# Changing an antibody Fv against a YARHG domain-containing protein

One aspartate stands out at this site: it sits on a target helix where the heavy and light chains of the starting antibody both reach it. The target is a YARHG domain-containing protein from a Gammaproteobacteria bacterium, possibly just one domain of it. All structures and outcomes here come from computation, and real binding may differ.

Target sequence: MNIPISVSECEQIGRFHYLLASGHYNGDGQMTAVEKKEFFIDARHWFERAYVYGGSDFSRRYTKICEEHIAELNKKCRPAPALYAVQTNA

Starting Fv: VH: EVQLVESGGGLVQPGKSLKLSCEASGFSFIYYNMHWVRQAPGRGLESVAYINLGGSDIKYADAVKGRFTVSRDNAKNLLFLQMNILKSEDTAMYYCARYRPSSSYWGQGTMVTVSS VL: DIQMTQSPSSLPASLGDRVTINCQASQDIYGDLNWYQQKPGKAPKLLIYYANYLADGVPSRFSGSGSGRDSSFTISSLESEDIGSYYCQQSYSSPYTFGPGTKLEIK

Predicted starting complex, target first:
């Protein structure tokens, strides 16, 4: 029988990905919007798991914070429909 | 643009060694876990080796433990797979992959053929 | 290592069909499961991550679900470009192992 990763471990992993996405570890902020989005998605996953299994208010709040970052970054990462439409109207 | 370029494949005899390289560009290599995945002709995908961003967590498939060694050079954006004591069942296309559950980029692969 | 199984191994289907592929892990993986599509001669492409999230650019006709050990992947209405092989992969514990694959073919 496998035992799930503890709530504390899930929060630590979530926090690690969150800090990566926020630029705390890279010092000069060289991550692209696509890279930041990927790290926030993973952070959200780990925080959500910690909340579901442990009921942590910290993890619930950071799940929502990650979702907000992802939504903001989706606007930056999506190809613009107008640019694509201009190419097809030639 | 994310690019992963594998090299070092070829035809080798059983019992010999081969070292694969993967050169990464277009992304922050030092923050990504890396993965070697192989596919024998006409067969499915098989995990070979995994190495985390810092190199402190390394895992191998059972079929290659003790024979293969994965390593990375974060200063040069390189991933390596040292393959020793090669067997015919190691014949496969070997892919380098930048791995996250939410995102996966793969190289085009390098072919390794182990045959006498 | 976590062993993954997949059914069916081969799936003939007609255009417009609803197609379902199942995947099972040898232990609980808590929704840490990806689905990949592979065309002949190409590297795999990520379709679904964390059991039910669509990767960027993936059409909404693709979906996934999963709990515990069991996961499924569905194409709501098969299109000709969906022909290829499909693999599940657990993302719970490294090494992140794959299922044996399902070859999706037009009848």
């Amino acid at each position: 029988m496998n035992i799930p990763i503890s709530v504390s471990e899930c929060e630590q992993i979530g926090r690690f990905h969150y800090l990566l996405a926020s630029g705390h570890y890279n010092g000069d902020g060289q991550m692209t919007a696509v890279e930041k989005k990927e790290f926030f998605i993973d952070a959200r996953h780990w925080f959500e798991r910690a909340y579901v299994y442990g009921g942590s208010d910290f993890s619930r709040r950071y799940t929502k914070i990650c979702e907000e970052h992802i939504a903001e970054l989706n606007k930056k990462c999506r190809p613009a429909p107008a640019l694509y439409a201009v190419q097809t109207n030639a | 643009e994310v690019q992963l370029v594998e090299s070092g494949g070829g035809l080798v005899q059983p019992g010999k060694s081969l070292k694969l390289s993967c050169e990464a560009s277009g992304f922050s290599f030092i923050y990504y876990n890396m993965h070697w995945v192989r596919q024998a002709p006409g067969r499915g995908l098989e995990s070979v080796a995994y190495i985390n961003l810092g190199g402190s967590d390394i895992k191998y498939a059972d079929a290659v433990k003790g024979r293969f060694t994965v390593s990375r050079d974060n200063a040069k954006n390189l991933l390596f797979l040292q393959m020793n004591i090669l067997k015919s069942e190691d014949t496969a296309m070997y892919y380098c992959a930048r791995y996250r559950p939410s995102s996966s980029y793969w190289g085009q692969g390098t072919m390794v053929t182990v045959s006498s | 290592d976590i062993q993954m199984t997949q059914s069916p191994s081969s799936l003939p289907a007609s255009l417009g069909d609803r197609v379902t592929i199942n995947c099972q892990a040898s232990q609980d993986i808590y929704g840490d499961l990806n689905w990949y599509q592979q065309k002949p001669g190409k590297a795999p492409k990520l379709l679904i991550y964390y059991a039910n999230y669509l990767a960027d650019g993936v059409p909404s006709r693709f979906s996934g679900s999963g709990s515990g050990r069991d996961s499924s992947f569905t194409i709501s209405s098969l299109e000709s470009e969906d022909i290829g092989s499909y693999y599940c992969q657990q993302s719970y514990s490294s090494p992140y192992t794959f299922g044996p694959g399902t070859k999706l073919e037009i009848k």

H: and L: mark the antibody's heavy and light chains, each numbered sequentially, and residues without a prefix belong to the target. Each design is made from, and compared with, the best so far, called the reference.

## Design 1: H:Y31→F

Could H:Y31→F cost the binder some of its grip?

Prediction: No, the modelled grip stays about as before.

In CDR-H1, the tyrosine rests against L20, M31 and F39. Phenylalanine keeps these partners and adds Y25 and N26, while L:Q27 loses its hydrogen bond to N2. The hydroxyl seems dispensable on this largely nonpolar patch. The starting design remains the reference.

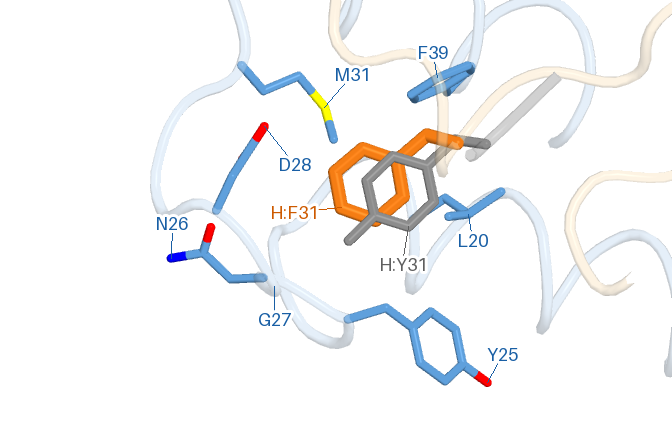
H:Y31→F near L20, Y25, N26, M31 and F39, with the old side chain gray, the new one orange and the target's residues blue. These views use one predicted model apiece and draw its polar contacts as dashes; the text counts only contacts that most of the models share.

## Design 2: H:R100→K

Would swapping the reference for the H:R100→K design improve our hit?

Prediction: Yes, a computed improvement.

This CDR-H3 arginine forms a salt bridge with D42, hydrogen-bonds to H17 and lies against F39. Lysine does all of that and also touches E38. The pose shifts, and H:S102 gives up its hydrogen bond to D42. A smaller charged tip may fit better between these acidic residues. This becomes the reference.

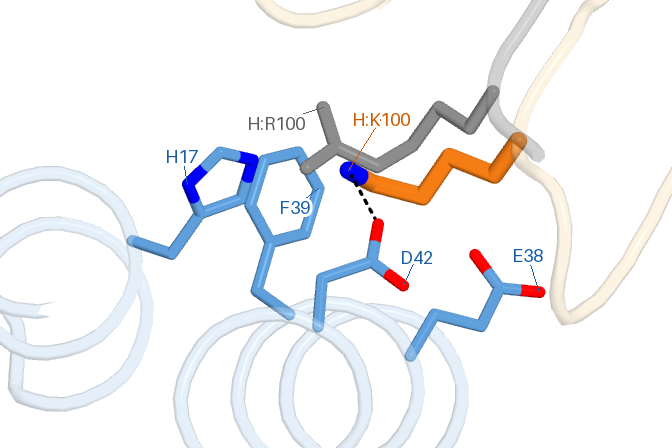
H:R100→K among H17, E38, F39 and D42.

## Design 3: H:S28→M

Is the H:S28→M design worth synthesizing for tighter binding?

Prediction: Probably not, as predicted binding looks unchanged.

The CDR-H1 serine hydrogen-bonds to E35 and the backbone of Q30. Methionine retains only the bond from its own backbone to E35. As the pose adjusts, H:Y32 gains a hydrogen bond to E35, which may offset the loss. The change is set aside.

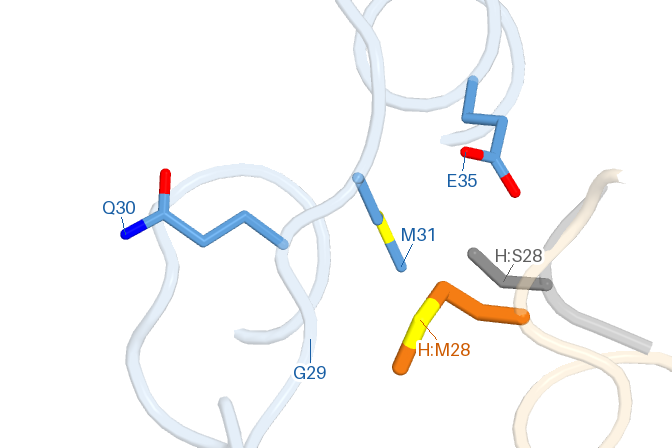
H:S28→M beside G29, Q30, M31 and E35.

## Design 4: H:K100→A

Does H:K100→A strengthen, weaken or preserve binding?

Prediction: It weakens binding, by this estimate.

Alanine touches only E38, giving up the salt bridge to D42, the hydrogen bond to H17 and the contact with F39. In the shifted pose, H:P101 settles against I41 and D42, but H:S102 and H:S103 lose packing. The position appears to need a long, positive side chain, and lysine stays.

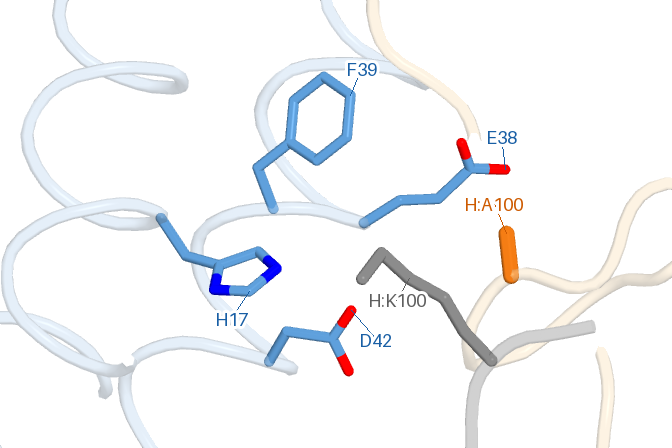
H:K100→A with H17, E38, F39 and D42.

## Design 5: L:Y50→V

Does L:Y50→V make the antibody bind better?

Prediction: No, it is expected to bind far worse.

The CDR-L2 tyrosine hydrogen-bonds to D42 and leans on H45. Short, branched valine has neither the hydroxyl nor the ring, which plausibly explains the result. No reliable complex emerges, so its own contacts are unknown. The reference stands.

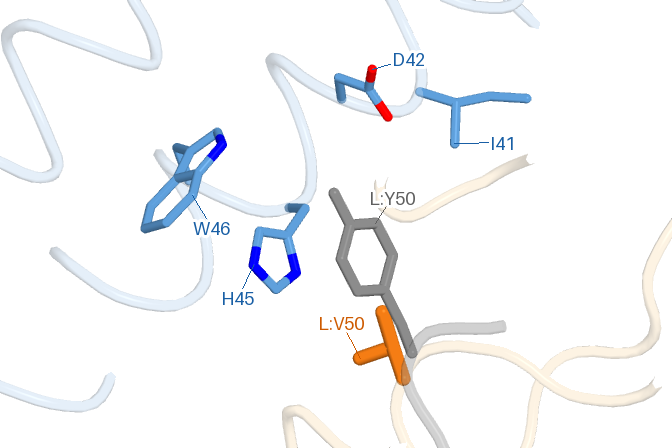
L:Y50→V near I41, D42, H45 and W46.

## Design 6: H:Y31→N, H:S103→T and L:Y92→P

Could H:Y31→N, H:S103→T and L:Y92→P together loosen the binder's hold?

Prediction: Yes, the modelled hold loosens.

H:N31 keeps L20, trades M31 for F39 and hydrogen-bonds to N26. In CDR-H3, H:T103 engages E38 just as serine does. In CDR-L3, H:N31's distant partner change replaces a tyrosine that grazes I3, P4, I5 and R49 with a proline that sits against I3. The pose moves, and L:Q27 lets go of N2. Losing the aromatic rings may matter, but no single change can be blamed. None is kept.

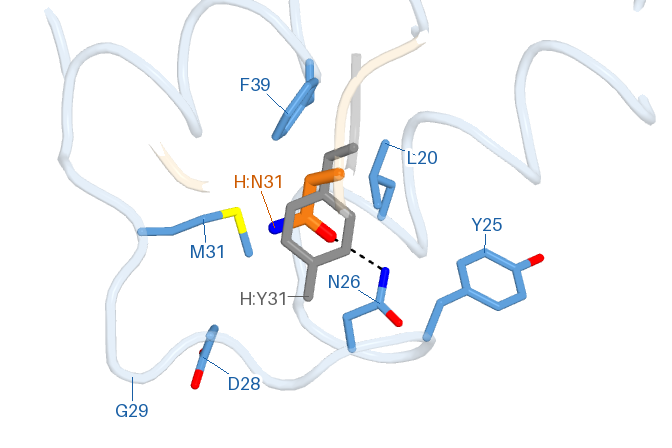
H:Y31→N with L20, Y25, N26, M31 and F39.

## Design 7: L:Y50→L

Would the L:Y50→L design be a better hit than the reference?

Prediction: No, a large computed setback.

Leucine is bigger than valine, yet again no dependable pose is found. It cannot hydrogen-bond to D42 or offer H45 a flat ring, so greasy bulk alone seems insufficient. These designs do not tell us whether the ring or the hydroxyl matters more. Tyrosine stays.

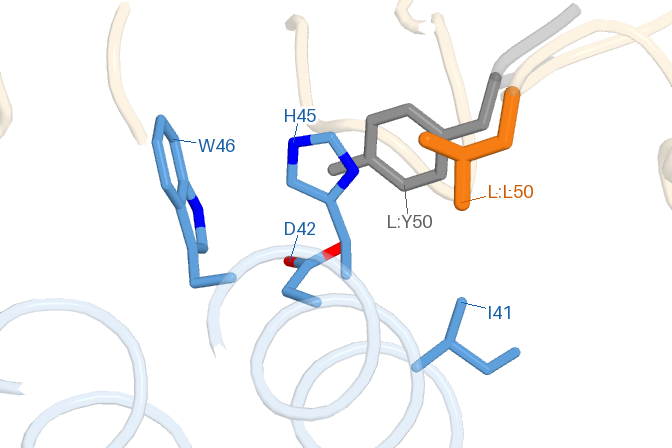
L:Y50→L near I41, D42, H45 and W46.

## Design 8: H:S28→M, H:I30→R and H:R98→K

For tighter binding, is a design with H:S28→M, H:I30→R and H:R98→K worth making?

Prediction: Yes, likely worth it, since predicted binding improves.

The pose shifts, and H:M28 exchanges serine's side-chain hydrogen bonds for packing against G29 and M31, still bonding to E35 through its backbone. H:R30 brushes N26, where isoleucine has no lasting contact. In CDR-H3, H:K98 preserves the salt bridge to E38. H:Y32 gains a hydrogen bond to E35.

Methionine alone makes little difference in design 3, so the gain probably involves the other changes or the combination. All three enter the reference.

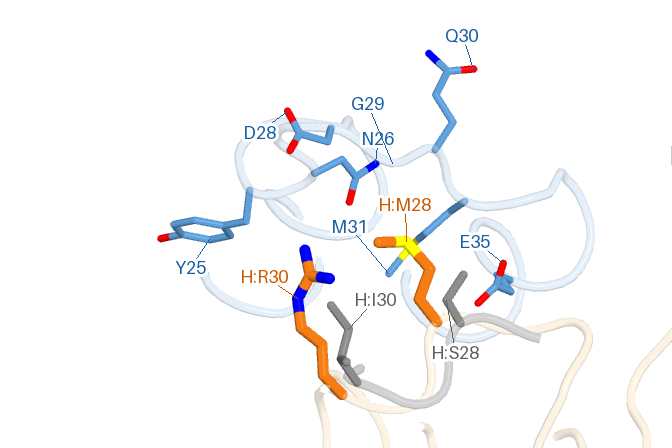
H:S28→M and H:I30→R beside N26, G29, Q30, M31 and E35.

## Design 9: L:G31→N

What is the best estimate for L:G31→N: stronger, weaker or unchanged binding?

Prediction: Stronger, by this estimate.

The CDR-L1 glycine has no regular target partner, whereas asparagine hydrogen-bonds to R49. Neighbouring L:Y30 now lies against R49 instead of bonding to it through the backbone, and L:Y92 gains a hydrogen bond to the backbone of I5. Giving the arginine another side-chain acceptor probably helps. The change is carried forward.

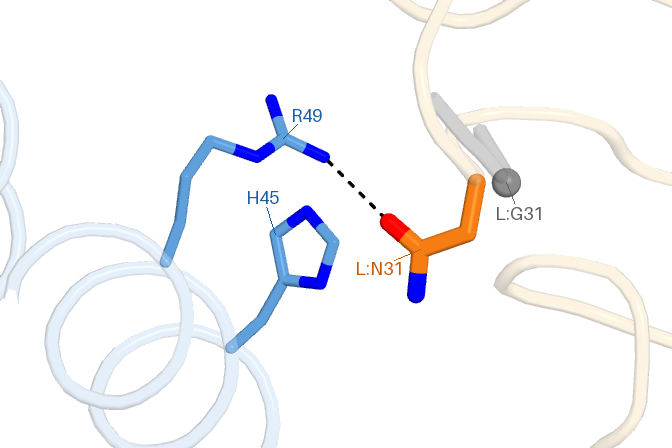
L:G31→N near H45 and R49.

## Design 10: H:Y31→F, H:N52→D and H:Y99→L

Do H:Y31→F, H:N52→D and H:Y99→L make the antibody bind better?

Prediction: Yes, expected binding goes up.

H:F31 adds Y25 and N26 to tyrosine's contacts with L20 and M31. Nearby, H:M28 reaches N26 and H:R30 hydrogen-bonds to its backbone, while H:K100 gains contact with E38. Neither H:52 in CDR-H2 nor H:99 in CDR-H3 holds the target steadily, before or after.

A snugger fit around N26 could explain the gain, but phenylalanine alone is neutral in design 1, and indirect effects of the other changes remain possible. The whole set joins the reference.

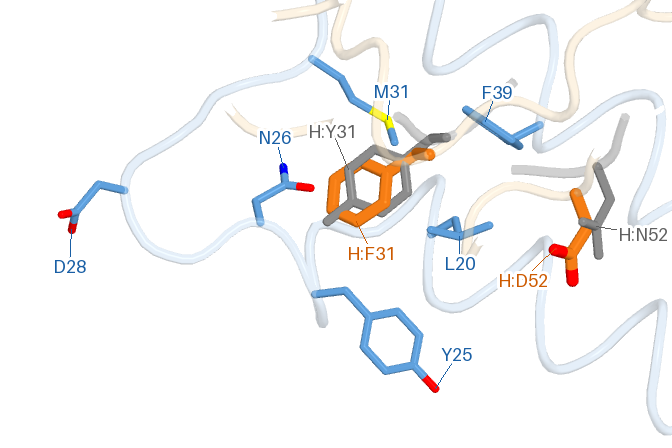
H:Y31→F and H:N52→D, with L20, Y25, N26, M31 and F39.

## Design 11: L:N31→D

Could L:N31→D cost the binder some grip on the target?

Prediction: No, the modelled grip hardly changes.

The hydrogen bond to R49 becomes a salt bridge. L:D32 already pairs with that arginine, so more negative charge may add little once the cost of shedding water is paid. Asparagine is retained.

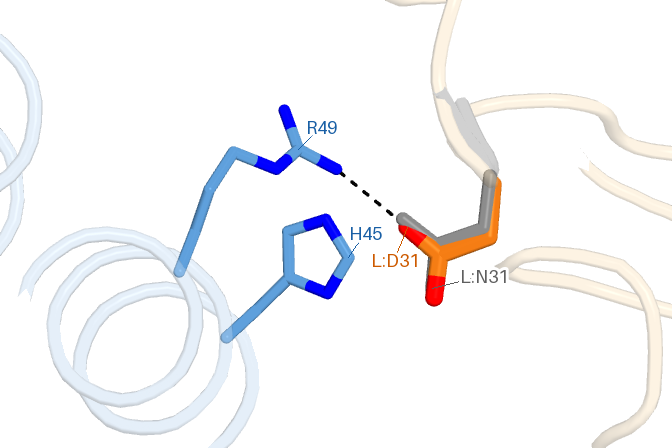
L:N31→D near H45 and R49.

## Design 12: H:R30→L, H:Y105→L and L:Y92→R

Would switching to H:R30→L, H:Y105→L and L:Y92→R improve our hit?

Prediction: No, a computed setback.

H:L30 loses the hydrogen bond to the N26 backbone, and H:L105 in CDR-H3 loses tyrosine's faint contact with V34 and E38. L:R92 gives up both packing and a backbone hydrogen bond at I5, and brings positive charge close to R49. Repulsion is a reasonable suspect, though any of the losses could contribute. The reference is unchanged.

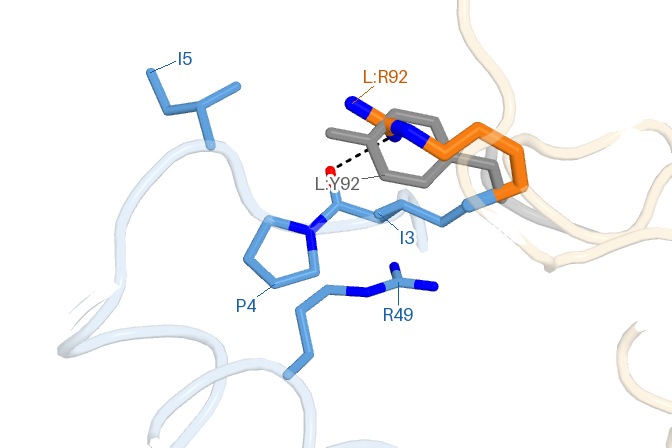
L:Y92→R beside I3, P4, I5 and R49.

## Design 13: H:S102→V, H:S103→K and L:Y30→T

Is the design with H:S102→V, H:S103→K and L:Y30→T worth synthesizing for a tighter hold?

Prediction: No, it is predicted to bind far worse.

In the reference, H:S102 touches I41, H:S103 hydrogen-bonds to E38, and L:Y30 lies against R49 and Y53. The new design has no trustworthy pose. Larger side chains may crowd CDR-H3 against the helix, even though lysine complements E38 in charge, and threonine removes a broad ring. The effects cannot be separated, and all three changes are dropped.

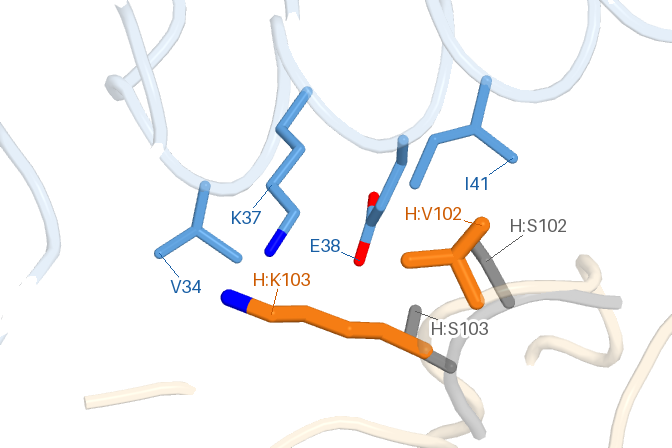
H:S102→V and H:S103→K, laid onto the earlier design's pose, with V34, K37, E38 and I41.

## Design 14: H:M28→N

Is H:M28→N likely to strengthen, weaken or preserve binding?

Prediction: It roughly preserves binding, by this estimate.

Methionine lies along N26, G29, Q30 and M31. Asparagine instead hydrogen-bonds to E35 and the Q30 backbone, much as serine does, and keeps the bond from its backbone to E35. H:F27 and H:Y32 lose interactions with E35 and L:Y49 leaves I41, while L:S93 gains a hydrogen bond to N2. Polar bonding and packing seem interchangeable here. Methionine stays.

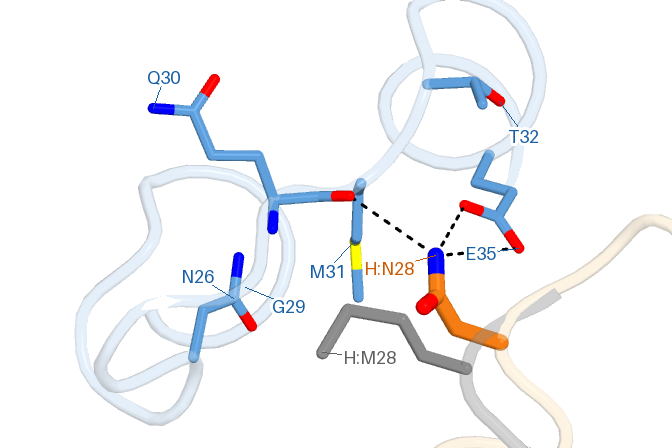
H:M28→N with N26, G29, Q30, M31 and E35.

## Design 15: H:M28→Y, H:K100→S and L:Y30→S

Do H:M28→Y, H:K100→S and L:Y30→S give better binding?

Prediction: No, expected binding is far worse.

H:Y28 still contacts Q30, M31 and E35. H:S100 only skims D42, losing the salt bridge and the hydrogen bond to H17. L:S30 hydrogen-bonds to R49 but no longer covers Y53. The pose shifts: H:S102 and H:Y105 gain hydrogen bonds to D42 and E38, while H:R30 and H:Y32 lose theirs to N26 and E38. Design 4 suggests that removing the lysine accounts for part of the drop. Nothing is kept.

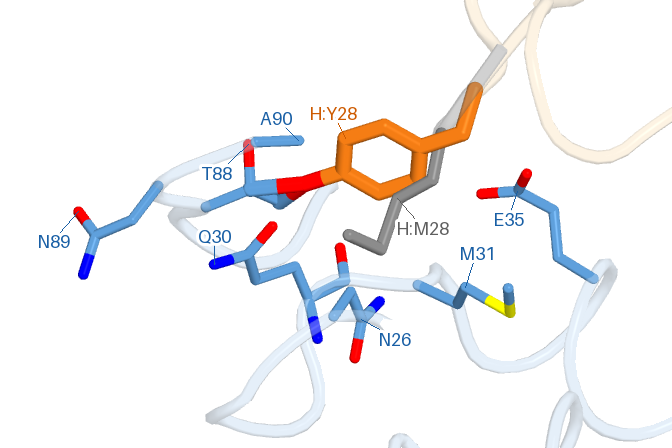
H:M28→Y beside N26, Q30, M31 and E35.

## The resulting design

Design 10 is the best overall, with a confidently modelled interface and far better predicted binding than the start. It carries H:S28→M, H:I30→R, H:Y31→F, H:N52→D, H:R98→K, H:Y99→L, H:R100→K and L:G31→N.

Final Fv: VH: EVQLVESGGGLVQPGKSLKLSCEASGFMFRFYNMHWVRQAPGRGLESVAYIDLGGSDIKYADAVKGRFTVSRDNAKNLLFLQMNILKSEDTAMYYCAKLKPSSSYWGQGTMVTVSS VL: DIQMTQSPSSLPASLGDRVTINCQASQDIYNDLNWYQQKPGKAPKLLIYYANYLADGVPSRFSGSGSGRDSSFTISSLESEDIGSYYCQQSYSSPYTFGPGTKLEIK

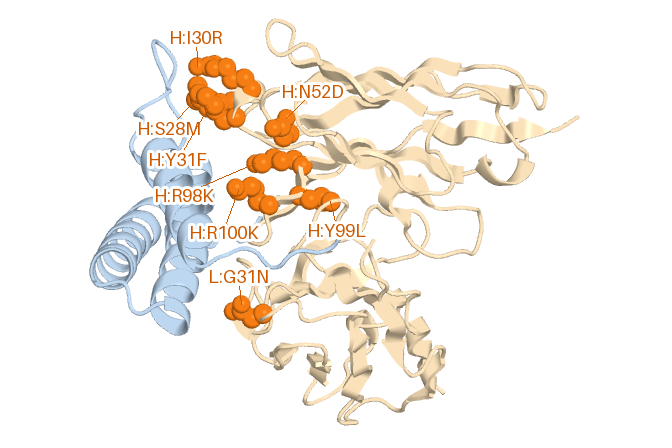
The whole final complex, with the target pale blue, the binder pale orange and side chains that differ from the start as orange spheres.

## What this target wants from a binder

The predictions favor meeting D42 from both chains: a positive side chain at H:100, preferably lysine, and tyrosine at L:50, which also contacts I41 and H45. Neighbouring E38 is served by a positive charge at H:98 and hydroxyls at H:32 and H:103, though their individual importance is untested.

Around R49, the models favor asparagine or aspartate at L:31, beside L:D32. The best design also keeps tyrosines at L:30 and L:92, against Y53 and I5, and an aromatic ring at H:31 against L20 and M31. The evidence for keeping these rings comes only from combined changes. H:28 is tolerant: serine, methionine and asparagine all keep the backbone bond to E35.

The predictions argue most clearly against valine or leucine at L:50 and a short, uncharged residue at H:100. More tentatively, they discourage positive charge beside R49 and enlarging H:102 and H:103 together.